# Fitting an antibody to a mixed surface on an RNase P protein

This site poses a problem of mixed chemistry. Oily and aromatic side chains lie close to positively charged ones and to exposed backbone, so a binder has to cover nonpolar surface while giving partners to the polar groups it shields from water. The target is the ribonuclease P protein component from Thermoflavifilum, and the binder is an antibody Fv. All structures here are computed, and every effect on binding is a judgement drawn from the modelled interface, with nothing measured.

Target sequence: MPVRYTFKKAERLKKRRLIEQLFAQGRSFSHPPLRVYYSIHPVTDQHHVAYPAQVAFAVPGKYFRKATQRNRIKRLLREAYRLQKHELYDYLRQQGMALHWMIIYQGKEMPTFEEIQQKMQAVMLRMRQIQEK

Starting antibody: VH: QVQLQQPGAELVKPGASVRLSCKASGYTIESYPTYWVRQRPGQGLQSIGGIYALVGLKNFNERFKTKATLTVDKSSSIAYLQLNSLTSEDSAVYYCTRMILINEYTFLDYWGQGTLVTVSA VL: DIQMTQTTSSLSASLGDRVTISCRASQDIKKFVNWYQQKPDGTVKLLIYYTSTLHSGVSSRFSGSGSGTDYSLTIKNLEQEDIATYFCQQHYTLKLTFGGGTKLEIK

In silico complex, binder last:
């Protein structure tokens, strides 16, 4: 199948219960200006074969009071994720694992896409190196 | 310079509710999660849960899910723990503490002095 | 849930002694353990995070070690101010759990 650079609704972590579980039972790490909360589990249904990860993006209002600023940063995060997710998805499928995660931008200044792209790459690599579950 | 100030004691009747305050100074309260821990007489520390005000999320130990409510008032720099339907089993010291999340590490670096809650008829 | 066990509930020692307090996790916690001191007046203070990293302002008389499921806190040259209860706490997951505590008394 051709590589798809889309970001489908099935790839979004939207259920409140699942997001709450990340903060209740999950793990986290930082790669400034990003902070990541995640939970990784064995695949239990066929939906996760096609979409092995569900992600949410957040930009706190503390440093960015305007919704337009926050939405712009979220768009940069989604674009970088969309372009870089395929190696992570292939890894998760190969391991029989599903991932729920949340990526939070905690920087104080508006980022460039290049900065976000570099940081997303580092985050993606670290998620692939999680072998001591 | 970082301080978490709690009232020393609260006396409440069974079945009532109480709201415990935790005033933060020396830092911006929303920048760090505020975590709550209780200690019953003669016993160890028991996690209640935390409020991650920066992202508007909370966690709770399962046994406190319906017993407790966590909020933060950013303008006054006060975190609140509300306890409902109190029984004598809820008599304890209740601590607030600041949670640090750095790299992959999580720890509770500064603690309030605790509020002694006594549930008595 | 990850259970943290401190089997020694109290410990007596003399001034100047070296003491070791043990803590066991119900699973491998990958060195994600913290240590806290609770003074008799109830005051709680972080001593060590991530097994062995001393928190700012904590005396170098305190040290921590361990791996896997087994961890310890060591206090050397015991002083009167060290009278306290010591708690381990795992942070491998965000559902933080504490050990039952070890009360240290000076003979």
């Amino acid at each position: 199948m051709p590589v798809r650079y889309t970001f489908k609704k099935a790839e979004r972590l939207k259920k409140r219960r699942l997001i709450e579980q990340l903060f209740a039972q999950g793990r986290s790490f930082s790669h400034p200006p990003l902070r990541v909360y995640y939970s990784i589990h064995p695949v239990t249904d066929q939906h996760h074969v096609a979409y092995p990860a569900q992600v949410a993006f957040a930009v706190p209002g503390k440093y960015f009071r305007k919704a337009t600023q926050r939405n712009r940063i979220k768009r940069l995060l989604r674009e970088a994720y969309r372009l870089q997710k395929h190696e992570l998805y292939d890894y998760l499928r190969q391991q029989g694992m599903a991932l729920h995660w949340m990526i939070i931008y905690q920087g104080k200044e508006m980022p460039t896409f290049e900065e976000i792209q570099q940081k997303m790459q580092a985050v993606m690599l670290r998620m692939r190196q999680i072998q001591e579950k | 310079q970082v301080q978490l100030q709690q009232p020393g004691a609260e006396l409440v009747k069974p079945g009532a509710s109480v709201r415990l305050s935790c005033k933060a100074s020396g830092y911006t309260i929303e920048s760090y999660p505020t975590y709550w821990v209780r200690q019953r007489p003669g016993q160890g520390l028991q996690s209640i849960g935390g409020i991650y005000a920066l992202v508007g999320l909370k966690n709770f130990n399962e046994r406190f899910k319906t017993k407790a409510t966590l909020t933060v008032d950013k303008s006054s720099s006060i975190a609140y723990l509300q306890l409902n339907s109190l029984t004598s089993e809820d008599s304890a010291v209740y601590y607030c503490t600041r949670m640090i999340l750095i790299n992959e590490y999580t720890f509770l670096d500064y603690w309030g002095q605790g509020t002694l809650v006594t549930v008595s008829a | 849930d990850i259970q943290m066990t401190q089997t020694t509930s109290s410990l007596s020692a003399s001034l100047g002694d070296r003491v070791t307090i043990s803590c066991r996790a119900s699973q491998d916690i990958k060195k994600f353990v913290n240590w806290y001191q609770q003074k008799p007046d109830g005051t709680v203070k972080l001593l060590i995070y991530y097994t062995s990293t001393l928190h700012s302002g904590v005396s170098s008389r305190f040290s921590g070690s361990g791996s896997g499921t087994d961890y310890s806190l060591t206090i050397k040259n015991l002083e009167q101010e060290d009278i306290a209860t010591y708690f381990c706490q795992q942070h491998y997951t965000l559902k933080l759990t504490f050990g039952g505590g070890t009360k240290l008394e000076i003979k």

Heavy-chain residues carry the prefix H:, light-chain residues carry L:, and target residues have no prefix. Numbering runs sequentially along each chain. Each trial makes one or more swaps in the reference, the best design so far, and is compared with it.

## The heavy chain against the strands and helix

What does H:N103L do to CDR-H3? H:Asn103 pairs its backbone with that of Ser30 and makes further backbone hydrogen bonds to Ser30 and Arg35. The swap is predicted to impair binding, so the starting design remains the reference. Leucine keeps the pairing and the Arg35 bond but loses the additional bond to Ser30. A nonpolar side chain probably suits this polar stretch less well than a small amide.

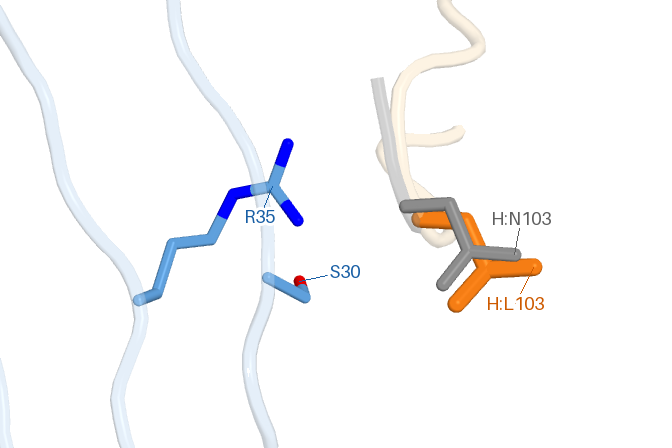
H:N103L beside Ser30 and Arg35, with the old side chain gray, the new one orange and target residues blue. In every panel, a dashed line is a polar contact in that particular model; some don't hold up in repeat predictions, and the text doesn't count them.

How does H:L57F fare in CDR-H2, where H:Leu57 rests against Ile19 and Phe23 of the helix? It is predicted to be damaging and is dropped. The ring touches Phe23 and Met102 but leaves Ile19. H:Tyr52 trades its Phe23 contact for a hydrogen bond to Gln106, and H:Leu54 loses Gln106. The cost may lie in this poorer coverage of the helix.

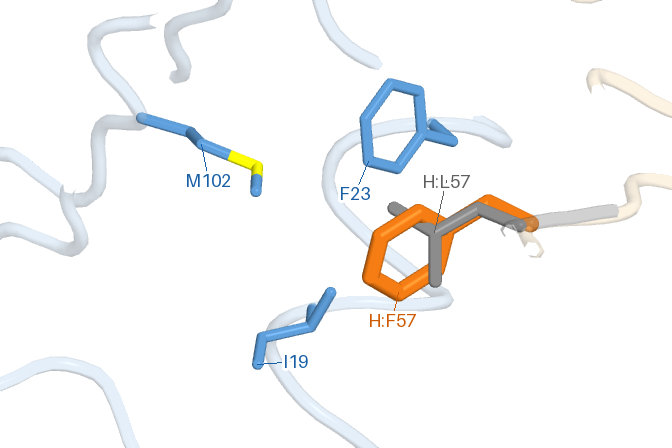
H:L57F with Ile19, Phe23 and Met102.

What about H:N103K, which puts a charge in place of the asparagine bonded to Ser30 and Arg35? This is predicted to impair binding severely, and the reference stands. The modelled complex is too uncertain for its contacts to be read. A long, positive side chain near Arg35 could be repelled, although no dependable structure shows this.

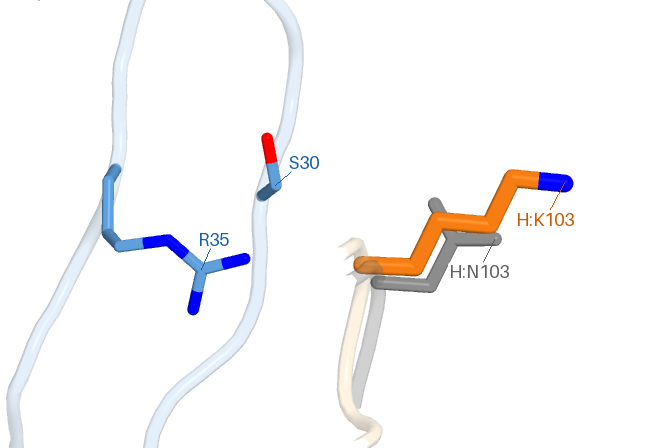
H:N103K with Ser30 and Arg35.

## The rim and the loop bearing Lys62

Does L:K30Y matter, given that L:Lys30 in CDR-L1 has no consistent contact with the target? It is predicted to impair binding and is not kept. Tyrosine finds no lasting partner either. Elsewhere L:Lys95 gains contact with Ala24, while H:Leu54 loses Gln106 and H:Val55 loses Phe23. Nothing at the swapped position explains the result.

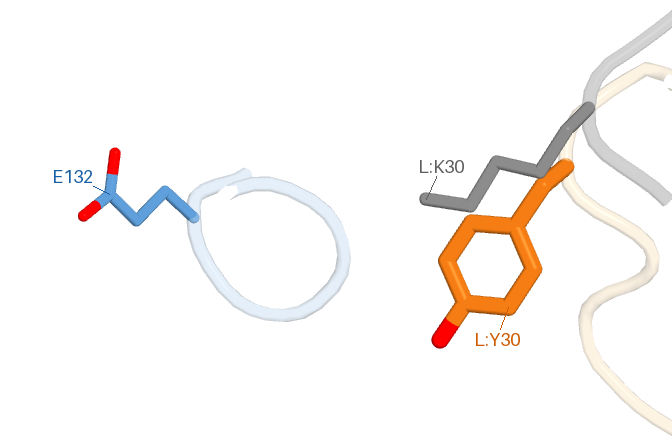
L:K30Y with the target's Glu132.

What happens when H:T28S and H:L57Y are made together? H:Thr28 leans on Lys62, and H:Leu57 covers Ile19 and Phe23. The pair is predicted to be very damaging and is discarded. No reliable binding arrangement emerges, so the trial reveals neither the new contacts nor which swap is responsible.

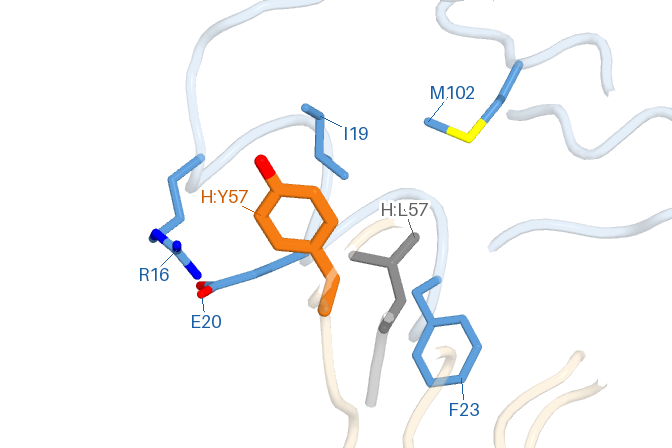
H:L57Y with Arg16, Ile19, Glu20, Phe23 and Met102.

How does the Lys62 contact respond to H:S31H? H:Ser31 in CDR-H1 hydrogen-bonds to that lysine. The swap is predicted to impair binding greatly, leaving the reference unchanged. Histidine lies against Lys62 without making the bond. H:Pro33 reaches Phe23, but H:Leu54 loses Gln106, H:Val55 loses Phe23 and L:Leu94 stops packing against Gly26. A ring seems to fit poorly where a small hydroxyl group served.

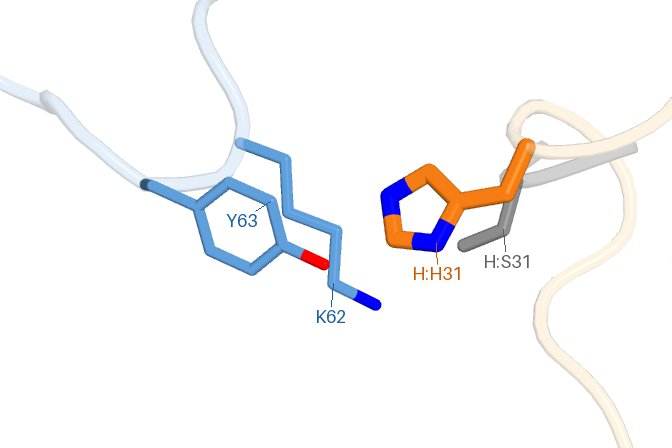
H:S31H with Lys62 and Tyr63.

What comes of H:L54E, at a leucine that touches Pro60, Lys62 and Gln106? It is predicted to improve binding, and this design becomes the reference. Glutamate still lies against Pro60 and Gln106 and adds a hydrogen bond to Gln106. Farther away, H:Glu104 gains a salt bridge with Arg27, and L:Thr93 meets Gln25. The likely reason is that glutamate offers both carbon atoms for packing and a polar tip for this polar edge. It makes no salt bridge with Lys62, and in fact gives up that contact.

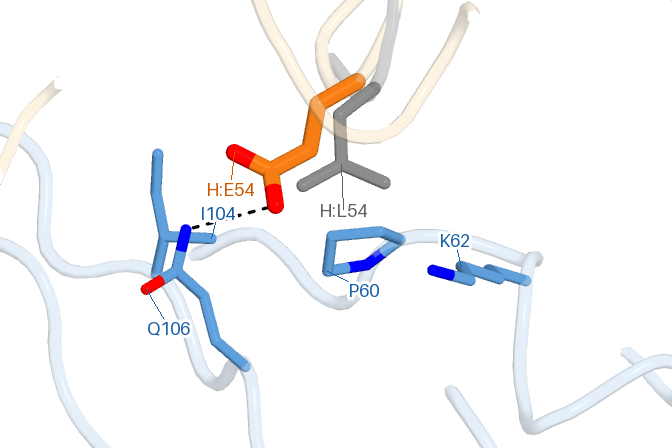
H:L54E with Pro60, Lys62, Ile104 and Gln106.

## CDR-L3 and the surface around Tyr37

What is the effect of L:L94N? L:Leu94 nestles against Phe23, Gly26 and Tyr37, and its backbone pairs with that of Gly26. The swap is predicted to be highly damaging and is set aside. Asparagine keeps the pairing and hydrogen-bonds to Ser28 and the backbone of Leu22, Phe23 and Gly26, but it no longer packs against either aromatic ring. H:Ser31 and H:Asn59 also lose their hydrogen bonds. The new polar bonds apparently cannot replace leucine's nonpolar fit, perhaps because water can already satisfy those groups.

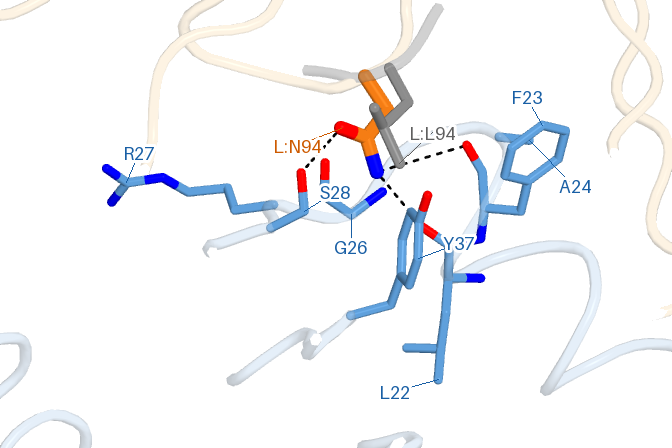
L:L94N with Leu22, Phe23, Gly26, Ser28 and Tyr37.

How does H:L101F fare, when H:Leu101 lies against Arg35 and bonds to it through the backbone? It is predicted to impair binding sharply, so leucine stays. Phenylalanine touches Arg35 and Tyr37, but the backbone bond disappears. So do the bond from H:Glu54 to Gln106, one from H:Asn103 to Ser30, and the contact of H:Val55 with Phe23. Making room for the ring may pull the heavy-chain loops out of alignment.

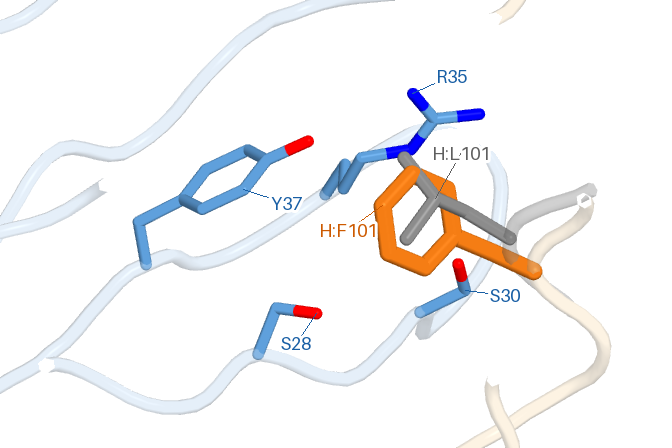
H:L101F with Ser28, Ser30, Arg35 and Tyr37.

What if L:L94N is combined with H:Y52F? H:Tyr52 sits against Phe23, while L:Leu94 touches Phe23, Gly26 and Tyr37. This pair is predicted to be very damaging, and neither swap is retained. H:Phe52 contacts both Phe23 and Tyr37, but L:Asn94 holds only hydrogen bonds to the backbone of Phe23 and Gly26. H:Asn59 and H:Leu101 lose their bonds too. Since L:L94N alone carries a large predicted penalty, it is the likelier cause, and the effect of H:Y52F remains open.

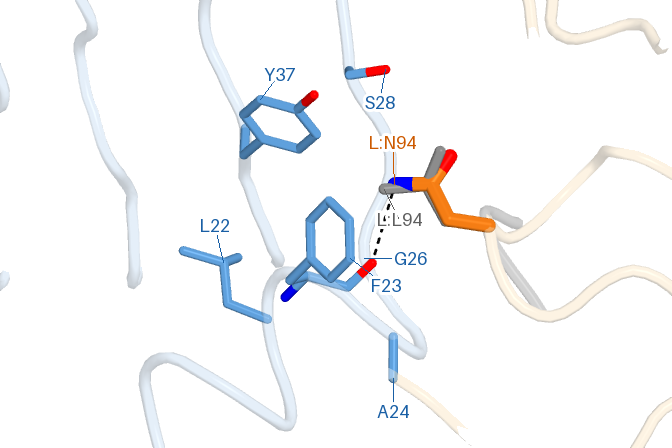
L:L94N with Leu22, Phe23, Ala24, Gly26, Ser28 and Tyr37.

What does L:T93I change next door, where L:Thr93 touches Gln25? The swap is predicted to be advantageous and joins H:L54E in the reference. Isoleucine keeps the Gln25 contact, and the framework residue L:Asp1 gains a hydrogen bond to the same glutamine, while H:Leu101 stops packing against Arg35. Isoleucine shares threonine's branched shape, and its larger nonpolar surface may cover the carbon chain of Gln25 better.

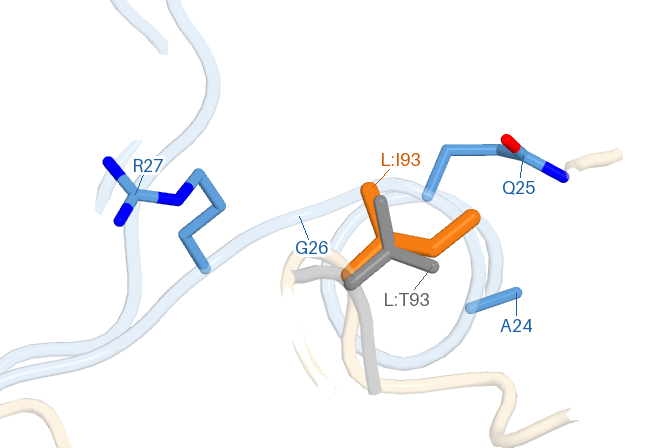
L:T93I with Ala24, Gln25, Gly26 and Arg27.

## The Phe23 patch and its surroundings

How does H:S31T compare with the serine that hydrogen-bonds to Lys62? It is predicted to be tolerated, with no clear gain, so the reference keeps serine. Threonine makes the same bond. Taken with the histidine result, this suggests that the position needs a small hydroxyl side chain and can spare room for a methyl group.

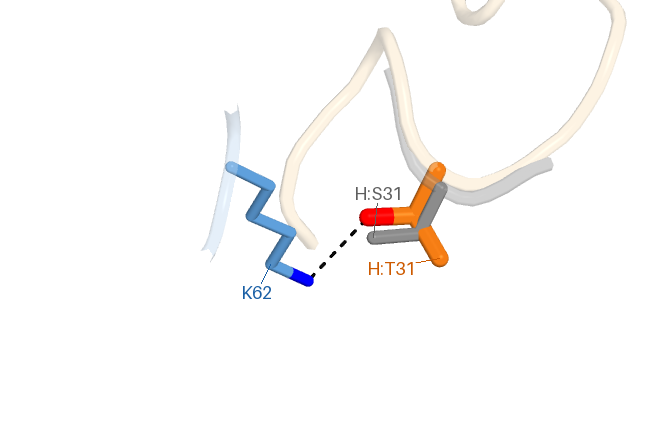
H:S31T with Lys62.

What follows from pairing H:Y52F with L:K95L? In the current reference H:Tyr52 touches Phe23 and Tyr37, and L:Lys95 lies against Ala24 and pairs with its backbone. Together the swaps are predicted to improve binding, and both are carried forward. The new residues make the same contacts as the old, so the contacts do not explain the gain. Removing a hydroxyl beside aromatic rings could help, as could removing a positive charge facing a basic target, but neither swap is tested alone.

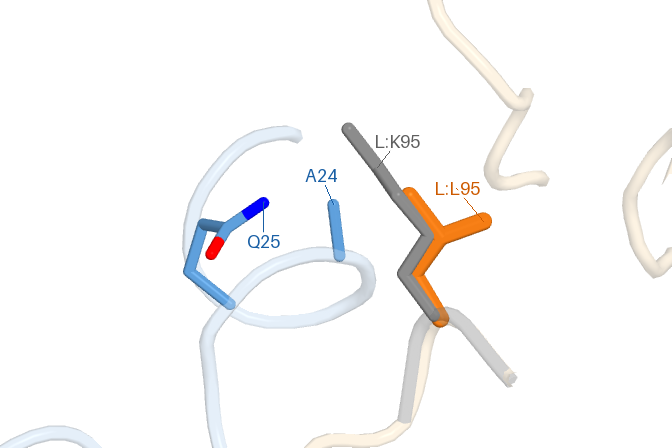
L:K95L with Ala24 and Gln25.

What happens when H:F52V and H:N59F move an aromatic ring along CDR-H2? H:Phe52 contacts Phe23 and Tyr37. H:Asn59 touches Phe23 and Ala24 and hydrogen-bonds to the Phe23 backbone. The combination is predicted to impair binding and is not adopted. Valine reaches only Phe23, and H:Phe59 keeps the packing without the bond. H:Glu54 also stops packing against Gln106, and H:Val55 leaves Phe23. Either the shorter reach at H:52 or the missing bond at H:59 could account for the result.

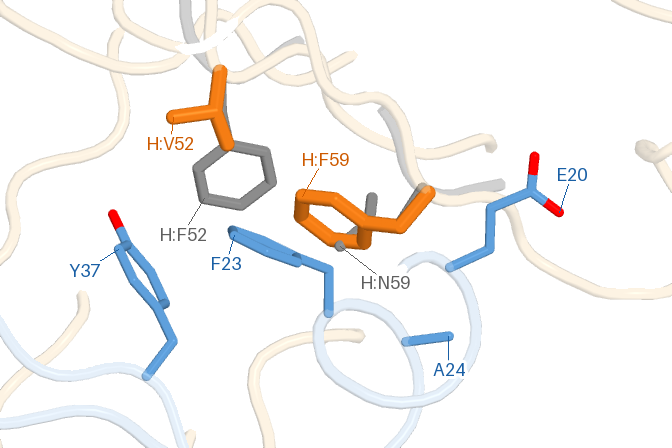
H:N59F and H:F52V with Glu20, Phe23, Ala24 and Tyr37.

How does CDR-L3 respond to L:I93Y with L:L94Y? L:Ile93 rests on Gln25, while L:Leu94 touches Phe23, Gly26, Arg27 and Tyr37 and pairs with the Gly26 backbone. The two tyrosines are predicted to be severely damaging, and the reference holds. The antibody shifts on the target, leaving L:Tyr93 just grazing Ala24 and L:Tyr94 against Glu20. The Gly26 pairing is lost, along with the CDR-H1 contacts to Lys62, although a few new contacts form elsewhere. Two large rings probably overfill this close-fitting region, but their separate effects are unknown.

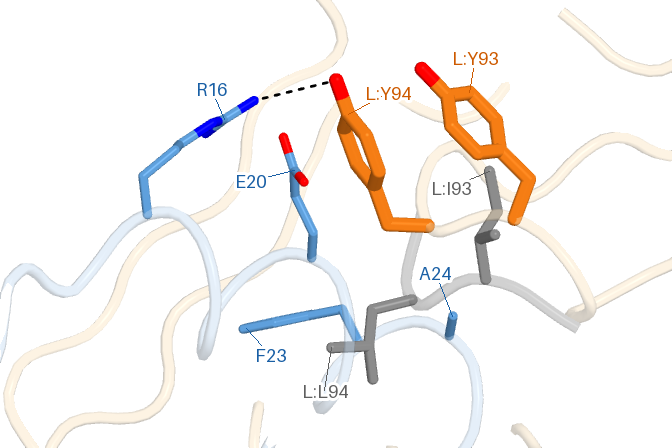
L:L94Y and L:I93Y with Arg16, Glu20, Phe23 and Ala24, the old binder laid onto the new pose.

What about H:L57Y together with L:Y92W? H:Leu57 now covers Ile19, Phe23 and Met102, and L:Tyr92 lies against Arg27 with a backbone hydrogen bond to it. The pair is predicted to leave binding about the same, so the reference is retained. H:Tyr57 keeps all three contacts and adds Arg16, and tryptophan preserves both interactions with Arg27. H:Val55 gains Met102 while L:Phe32 loses Arg27. A ring can thus fit at H:57 in this setting, perhaps because it keeps the Ile19 contact that phenylalanine lost. The two swaps could also be offsetting each other.

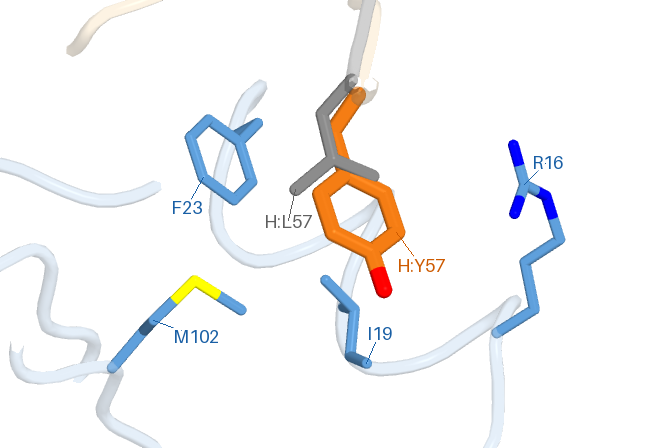
H:L57Y with Arg16, Ile19, Phe23 and Met102.

What does H:F52M do at the phenylalanine touching Phe23 and Tyr37? It is predicted to impair binding and is not taken up. Methionine reaches both residues, so the list of partners does not explain the difference. A flat, rigid ring may fit these aromatic neighbours better than a flexible chain does.

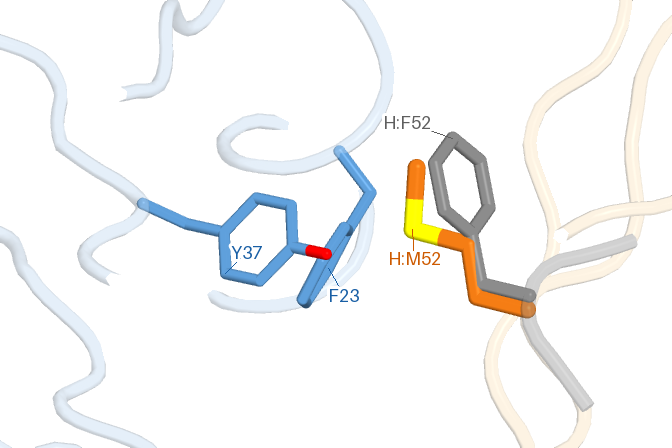
H:F52M with Phe23 and Tyr37.

## The assembled interface

The best design overall carries H:Y52F, H:L54E, L:T93I and L:K95L. It is predicted to bind much better than the starting antibody, and its interface is modelled with confidence.

Final antibody: VH: QVQLQQPGAELVKPGASVRLSCKASGYTIESYPTYWVRQRPGQGLQSIGGIFAEVGLKNFNERFKTKATLTVDKSSSIAYLQLNSLTSEDSAVYYCTRMILINEYTFLDYWGQGTLVTVSA VL: DIQMTQTTSSLSASLGDRVTISCRASQDIKKFVNWYQQKPDGTVKLLIYYTSTLHSGVSSRFSGSGSGTDYSLTIKNLEQEDIATYFCQQHYILLLTFGGGTKLEIK

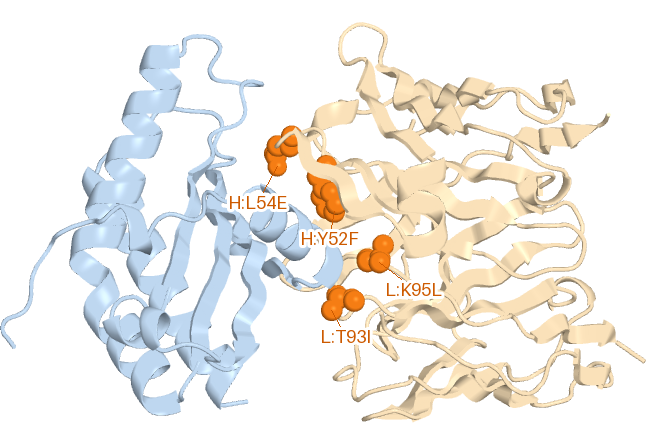
The whole final complex, with the target pale blue, the binder pale orange and the side chains that differ from the start as orange spheres.

The predictions favor a nonpolar centre built around Phe23 and Tyr37. That means leucine at L:94 and an aromatic ring at H:52, supported by H:Val55 and by a residue at H:57 that covers both Ile19 and Phe23. Beside this centre they favor isoleucine at L:93 against Gln25, and leucine at L:95 when accompanied by H:Phe52.

Around the edge they favor well-placed polar groups: glutamate at H:54 for Gln106, serine or threonine at H:31 for Lys62, and asparagine at H:103 by Ser30 and Arg35. The best design also retains the salt bridge from H:Glu104 to Arg126, the bond from H:Asn59 to the Phe23 backbone, and the backbone pairing of CDR-L3 with Ala24 and Gly26.

They weigh against trading the packing at L:94 for hydrogen bonds, putting lysine or leucine at H:103, and adding rings at H:31, at H:101, or at L:93 and L:94 together. On this surface, the predictions favor side chains that suit their immediate neighbours while leaving the backbone hydrogen bonds intact.